Designing a minibinder against a clostridial DUF1858 protein

The target was a DUF1858 domain-containing protein from Clostridia, possibly a single domain of it.

Target sequence: MTGNLRERVVPLQITKDLSIMDVLRAYPQVRPVFIRHGMGCLECMGAMDETIASGARMHGLDLDQLLKDLNEAIKNRDQE

Its site consisted of a loop and the helices on either side, and the binder was a helical minibinder of 77 residues.

Starting binder: SRRRRIERLFRKYRRPIMRIARKYRNSPRRMKRKLKKYVILMLLMGEESAIELGESEDDIEETADIFLEMARDDLNN

The target loop ran from Gly40 to Gly46 and included Leu42, Glu43 and Met45. The target's helices added hydrophobic Met21, Leu24, Ile35, Ala47 and Met48, along with charged Arg25, Arg31 and Asp49. The binder laid its second helix across this surface, while its first helix met the loop.

Each mutant was compared with the baseline, the best design up to that point. All structures, and all judgments of whether binding rose, fell or held, were computed rather than measured.

The first mutant carried Glu61Ser, in the binder's fourth helix, where the glutamate had no lasting contact with the target. The binder ended up with about the same predicted binding as before. Serine made no lasting contact either, which probably explained the indifference, and the starting design remained the baseline.

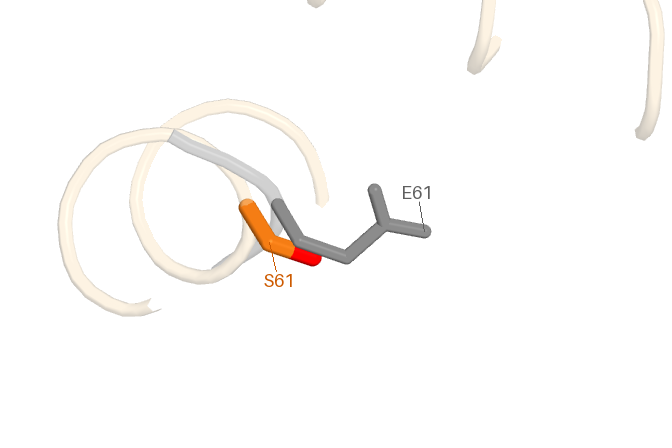
Glu61Ser, with no target residue near enough to draw; close-ups show the old side chain in gray, the new one in orange and target residues in blue. Dashes in these pictures mark polar contacts in a single prediction; only those that persist from model to model count as bonds in the text.

Lys23Arg and Glu47Lys were evaluated together. Binder Lys23, in the first helix, had no stable contact, while Glu47, in a binder loop, rested against target Leu42. This mutant was predicted to bind more weakly than the baseline. It could not be placed reliably on the target. Reversing a charge at the interface seemed the likelier cause, but the edits were not separated.

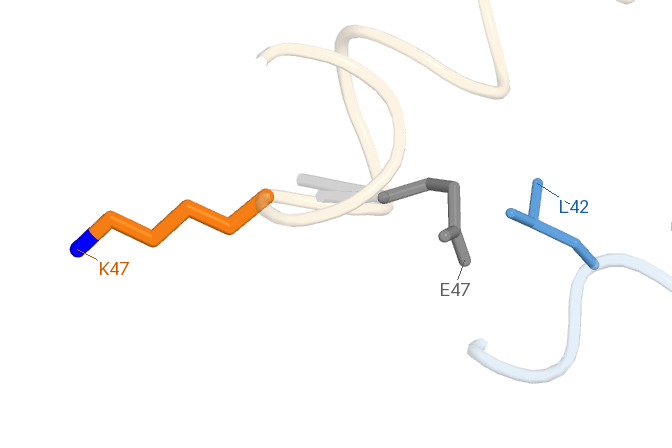
Glu47Lys laid onto the earlier design's pose, beside target Leu42.

Leu41Tyr changed a second-helix residue that lay against target Met21, Leu42, Met45 and Met48. Introducing it gave an improvement in predicted binding. Tyrosine kept target Met21, Leu42 and Met48 and reached Ala47, while binder Arg19 took up the contact with target Met45. The larger aromatic ring probably filled this hydrophobic patch more fully. This mutant became the baseline.

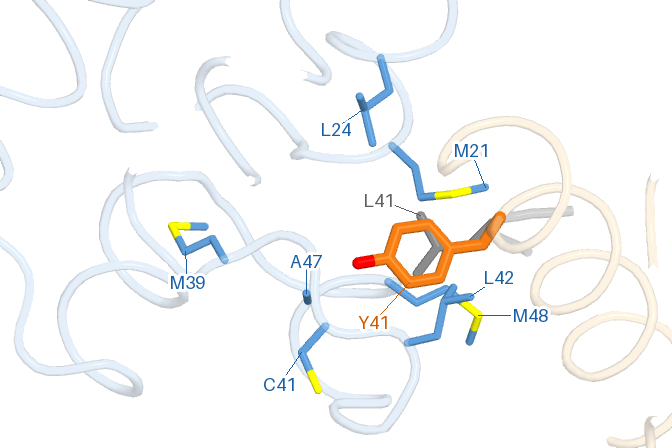
Leu41Tyr among target residues including Met21, Leu42, Ala47 and Met48.

Lys37Tyr, one helical turn away, replaced a lysine that touched target Met21 and Met48 and formed a salt bridge with target Asp49. The prediction was a worse binder. Tyrosine retained only the Met48 contact. Lysine probably suited this spot because its hydrocarbon stem could lie along the methionines while its charged tip met the aspartate.

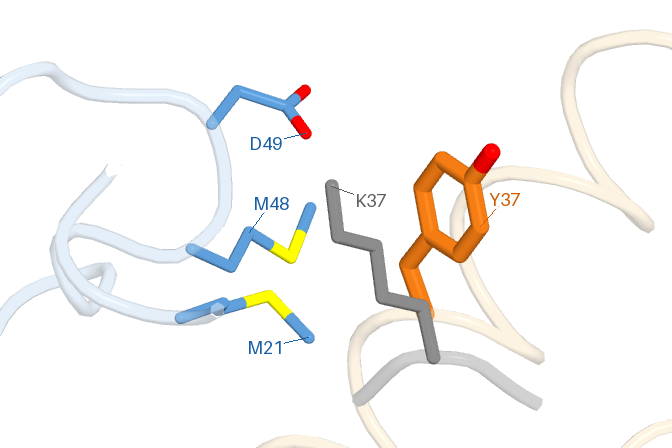
Lys37Tyr with target Met21, Met48 and Asp49.

Leu44Asp altered a second-helix leucine that touched target Leu24 and made a backbone hydrogen bond to target Arg31. The computed change in binding was a large decrease. No dependable bound structure emerged. A short, charged side chain is costly to strip of water, and aspartate presumably offered a hydrophobic neighbor little in return.

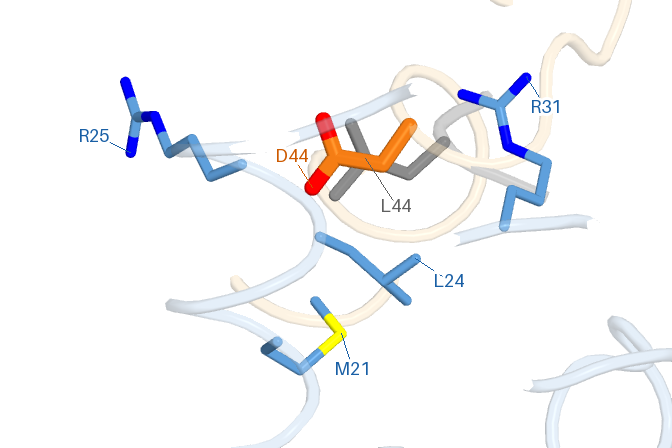
Leu44Asp with target Met21, Leu24, Arg25 and Arg31.

The next mutant combined Tyr41Val and Met42Phe in the second helix. The tyrosine had covered target Met21, Leu42, Ala47 and Met48, and the methionine had touched target Leu42. With this pair, the binder ended up far worse in predicted binding, and its position on the target was uncertain. Valine is small and a poor helix former, and rigid phenylalanine may have crowded the target loop, so either edit could have been responsible.

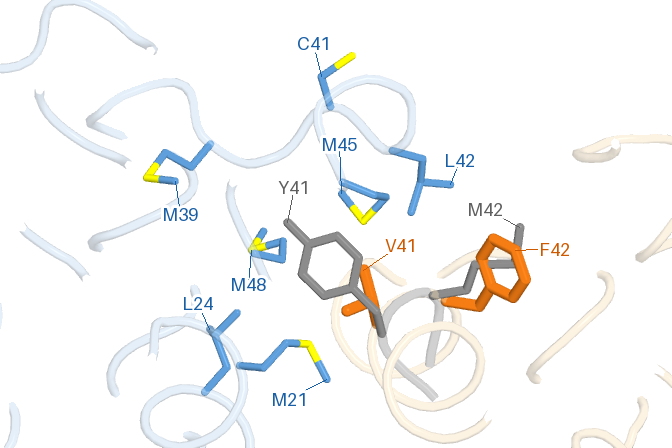
Tyr41Val and Met42Phe among target residues including Met21, Leu42, Met45 and Met48.

Gly46Tyr and Asn77Gln were evaluated next. The glycine, in the loop after the binder's second helix, only grazed target Arg31, and the terminal asparagine had no regular partner. This mutant was expected to bind more weakly than the baseline. The new tyrosine hydrogen-bonded to the backbone of target Gly40 and touched target Leu42. Binder Glu47 left that leucine for a salt bridge with target Arg31, and binder Lys34 lost its bridge to target Asp49. The rearrangement may have cost more than the new contacts returned, although neither edit was tested alone.

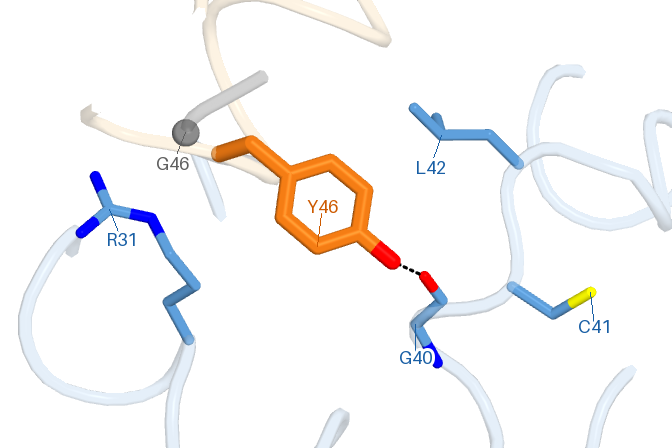
Gly46Tyr with target Arg31, Gly40, Cys41 and Leu42.

Met45Leu sat at the end of the binder's second helix, where methionine touched target Leu24, Ile35, Gly40 and Leu42. Introducing it produced no appreciable shift in modelled binding. Leucine kept only the Gly40 and Leu42 contacts, suggesting that a hydrophobic side chain against the target loop was enough here. The baseline kept its methionine.

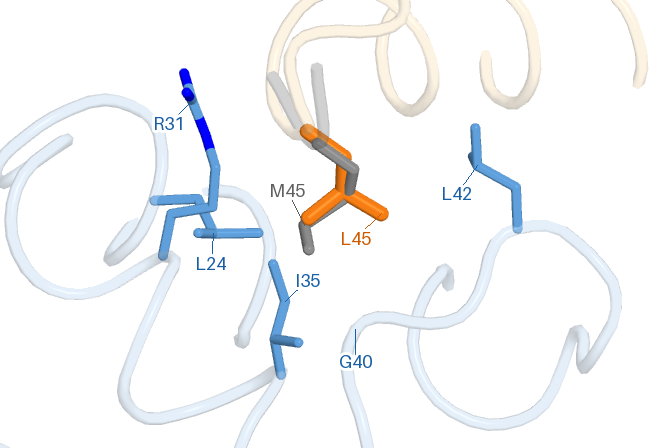
Met45Leu with target Leu24, Arg31, Ile35, Gly40 and Leu42.

Arg19Trp and Ile40Glu came together. The first-helix arginine had leaned on target Met45, and the second-helix isoleucine had only brushed target Met21 and Arg25. The result was a better binder, by prediction. Tryptophan covered target Met45 and Gly46, while glutamate lay against target Met21 and formed a salt bridge with Arg25. Binder Lys34 also gained contact with target Met48. Both broader packing and charge pairing were plausible reasons, and both edits entered the baseline.

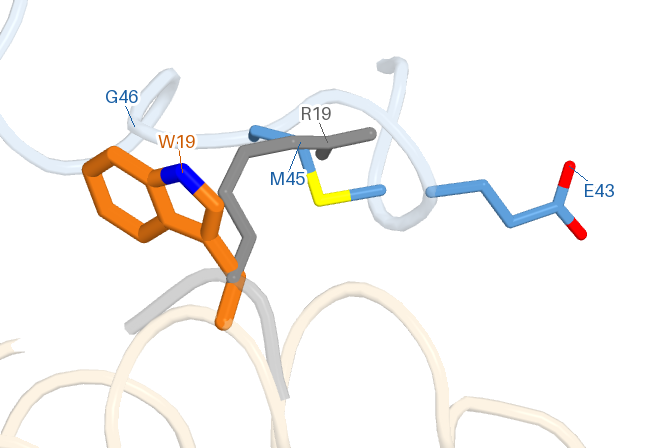
Arg19Trp with target Glu43, Met45 and Gly46.

Glu40Asn then replaced that glutamate, the partner of target Met21 and Arg25, with a shorter, neutral residue. The predicted effect on binding was a decrease. Asparagine scarcely reached Met21 and could form no salt bridge, which suggested that the glutamate's charge, its length or both mattered.

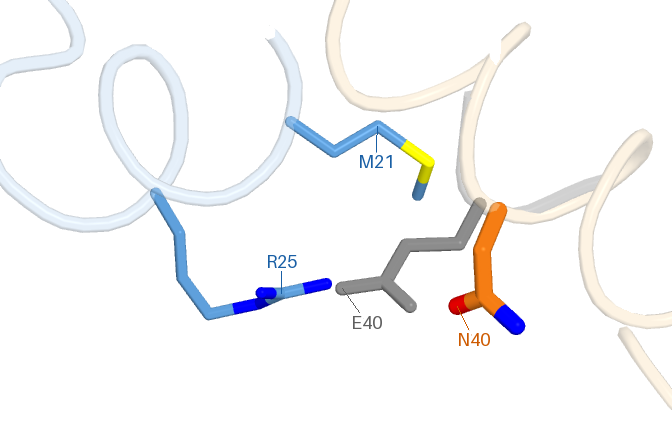
Glu40Asn with target Met21 and Arg25.

Leu44Met exchanged one hydrophobic residue for another at a position that, in this baseline, touched target Met21, Leu24 and Arg25. The binder ended up with far weaker computed binding. Methionine held on to Met21 and Arg25 but lost Leu24. Branched leucine may have fitted a shape that the flexible, unbranched chain could not, though the lost contact hardly explained the size of the drop.

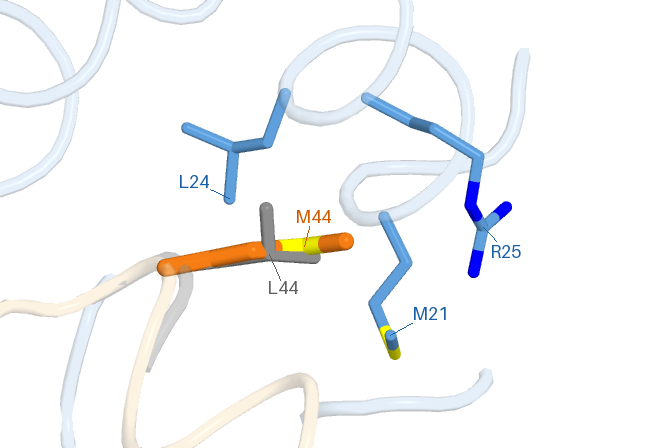
Leu44Met with target Met21, Leu24 and Arg25.

Leu44Gln was evaluated at the same position, again replacing the leucine against target Met21, Leu24 and Arg25. This mutant was predicted to bind far more weakly than the baseline, and no trustworthy arrangement of the complex was found. With the aspartate and methionine results, this implied that the position needed both leucine's hydrophobicity and its shape.

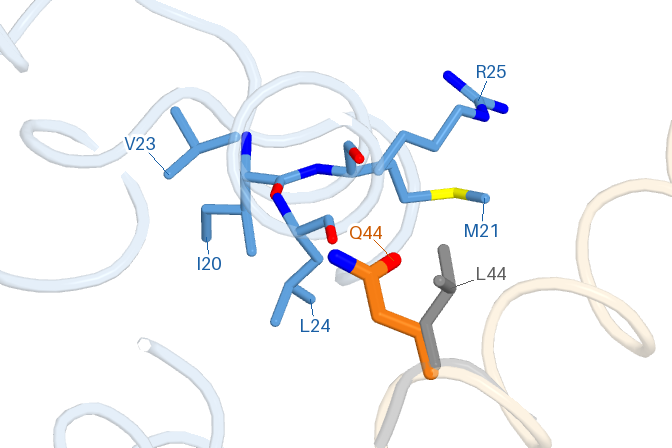
Leu44Gln laid onto the earlier design's pose, near target residues including Met21, Leu24 and Arg25.

Tyr41Leu restored the starting residue where tyrosine spanned target Met21, Leu42, Ala47 and Met48. Introducing it brought a steep decline in predicted binding. Leucine reached only Met21 and Leu42, and binder Leu44 also lost its contact with target Met21. The ring therefore seemed both to fill the patch and to support the packing of its neighbor.

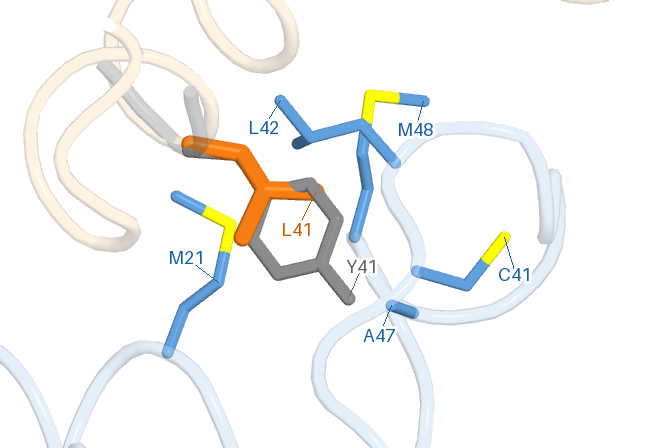
Tyr41Leu with target Met21, Cys41, Leu42, Ala47 and Met48.

Pro16Val changed a first-helix proline that touched target Glu43 and Met45. The prediction was a better binder. Valine touched only Glu43, so the contacts did not explain the gain. Proline lacks the amide hydrogen needed for a helical hydrogen bond, and removing it may have steadied the helix. The edit was carried into the baseline.

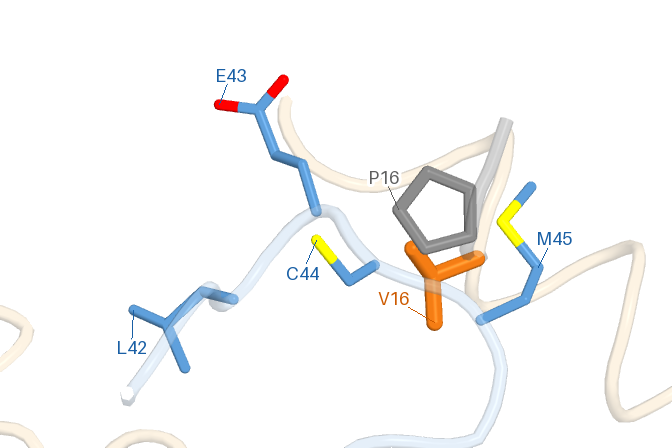
Pro16Val with target Leu42, Glu43, Cys44 and Met45.

Trp19Arg and Glu40Ile together restored two starting residues. The tryptophan had covered target Met45 and Gly46, and the glutamate had engaged target Met21 and Arg25. The computed change in binding was a large decrease. Arginine kept only target Met45, isoleucine kept only target Met21, and binder Leu44 lost its backbone hydrogen bond to target Arg31. The binder had probably loosened its hold on two parts of the site at once.

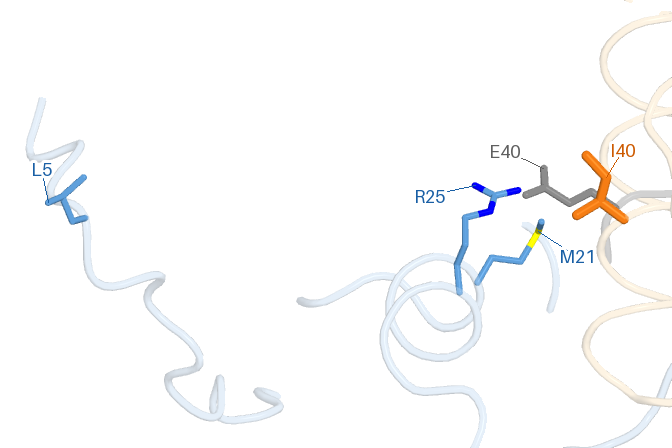
Glu40Ile, from the double mutant, with target Leu5, Met21 and Arg25.

Glu40Ile was then made alone, removing the glutamate beside target Met21 and Arg25 while sparing the tryptophan. The binder ended up worse in predicted binding. Isoleucine still touched Met21, which pointed to the missing salt bridge as the cause. The loss was milder than in the double mutant, implying that binder Trp19 contributed too.

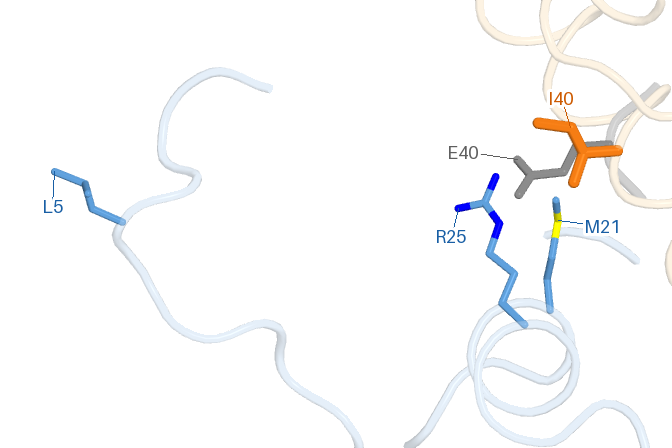
Glu40Ile alone, with target Leu5, Met21 and Arg25.

Trp19Arg was evaluated with Glu55Lys. The tryptophan had lain over target Met45 and Gly46, whereas Glu55, in a binder loop, had no persistent contact. This mutant was expected to bind more weakly than the baseline. Neither new residue held a contact with the target. Binder Met42 gained one with target Leu42, but binder Leu44 again lost its hydrogen bond to target Arg31. Losing the tryptophan's broad ring was the simplest explanation, though the charge reversal could not be excluded.

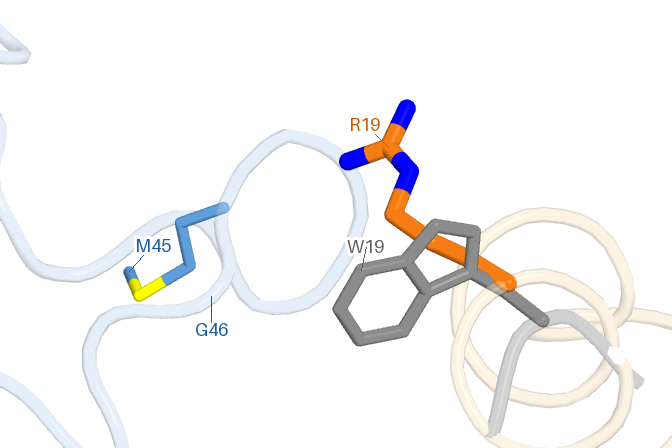
Trp19Arg with target Met45 and Gly46.

Glu40Arg reversed the charge of the residue that touched target Met21 and paired with target Arg25. The prediction was a worse binder. The new arginine sat close to Arg25, and binder Met42 picked up a contact with target Leu42. Repulsion had probably replaced attraction. Like asparagine and isoleucine, arginine lacked the negative charge that this position appeared to prefer.

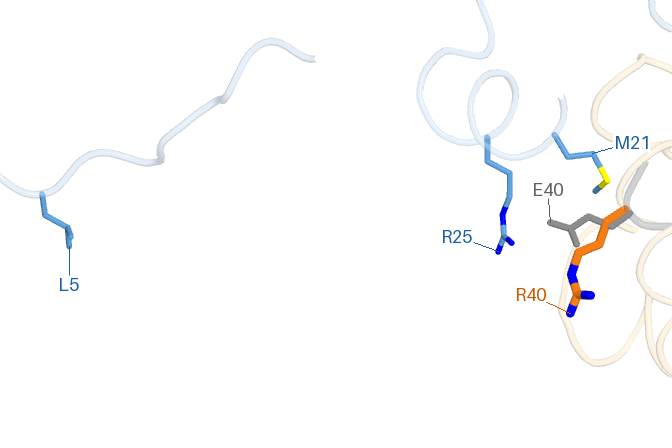
Glu40Arg with target Leu5, Met21 and Arg25.

The best design was therefore the baseline established by Pro16Val, which also carried Arg19Trp, Ile40Glu and Leu41Tyr. It was predicted to bind far better than the starting design, and its interface was modelled with confidence.

Final binder: SRRRRIERLFRKYRRVIMWIARKYRNSPRRMKRKLKKYVEYMLLMGEESAIELGESEDDIEETADIFLEMARDDLNN

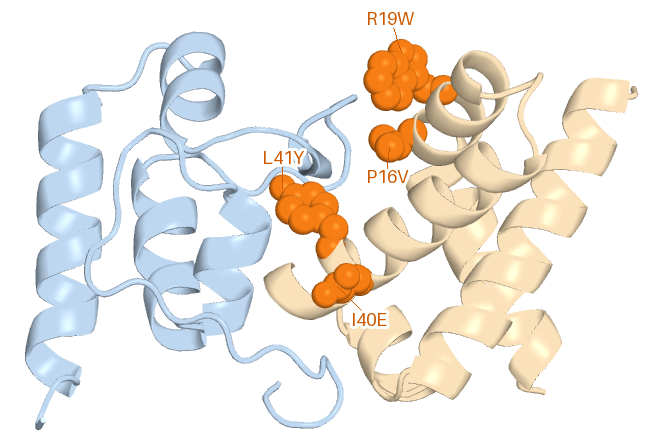
The whole final complex, with the target in pale blue, the binder in pale orange and the side chains that differ from the start as orange spheres.

The predictions favored a binder whose second helix carried a closely fitted hydrophobic center. Binder position 41 did best with an aromatic tyrosine across target Met21, Leu42, Ala47 and Met48, and position 44 with leucine against target Met21, Leu24 and Arg25. Binder position 45 accepted either methionine or leucine. Around this center they favored complementary charges, with binder Glu40 facing target Arg25 and binder Lys37 facing target Asp49. Binder Lys34 shared that aspartate, and binder Tyr38 hydrogen-bonded to the backbone of target Leu42, but neither was varied. On the binder's first helix, the preference was for tryptophan at 19, over the target loop, and valine in place of proline at 16.

The binder edits to avoid, by the same predictions, were a smaller side chain at 41, a polar residue or even methionine at 44, a neutral or positive residue at 40, and loss of the lysine at 37. Bulk at binder position 46 and a positive charge at 47 were also suspect, although each was seen only alongside another edit.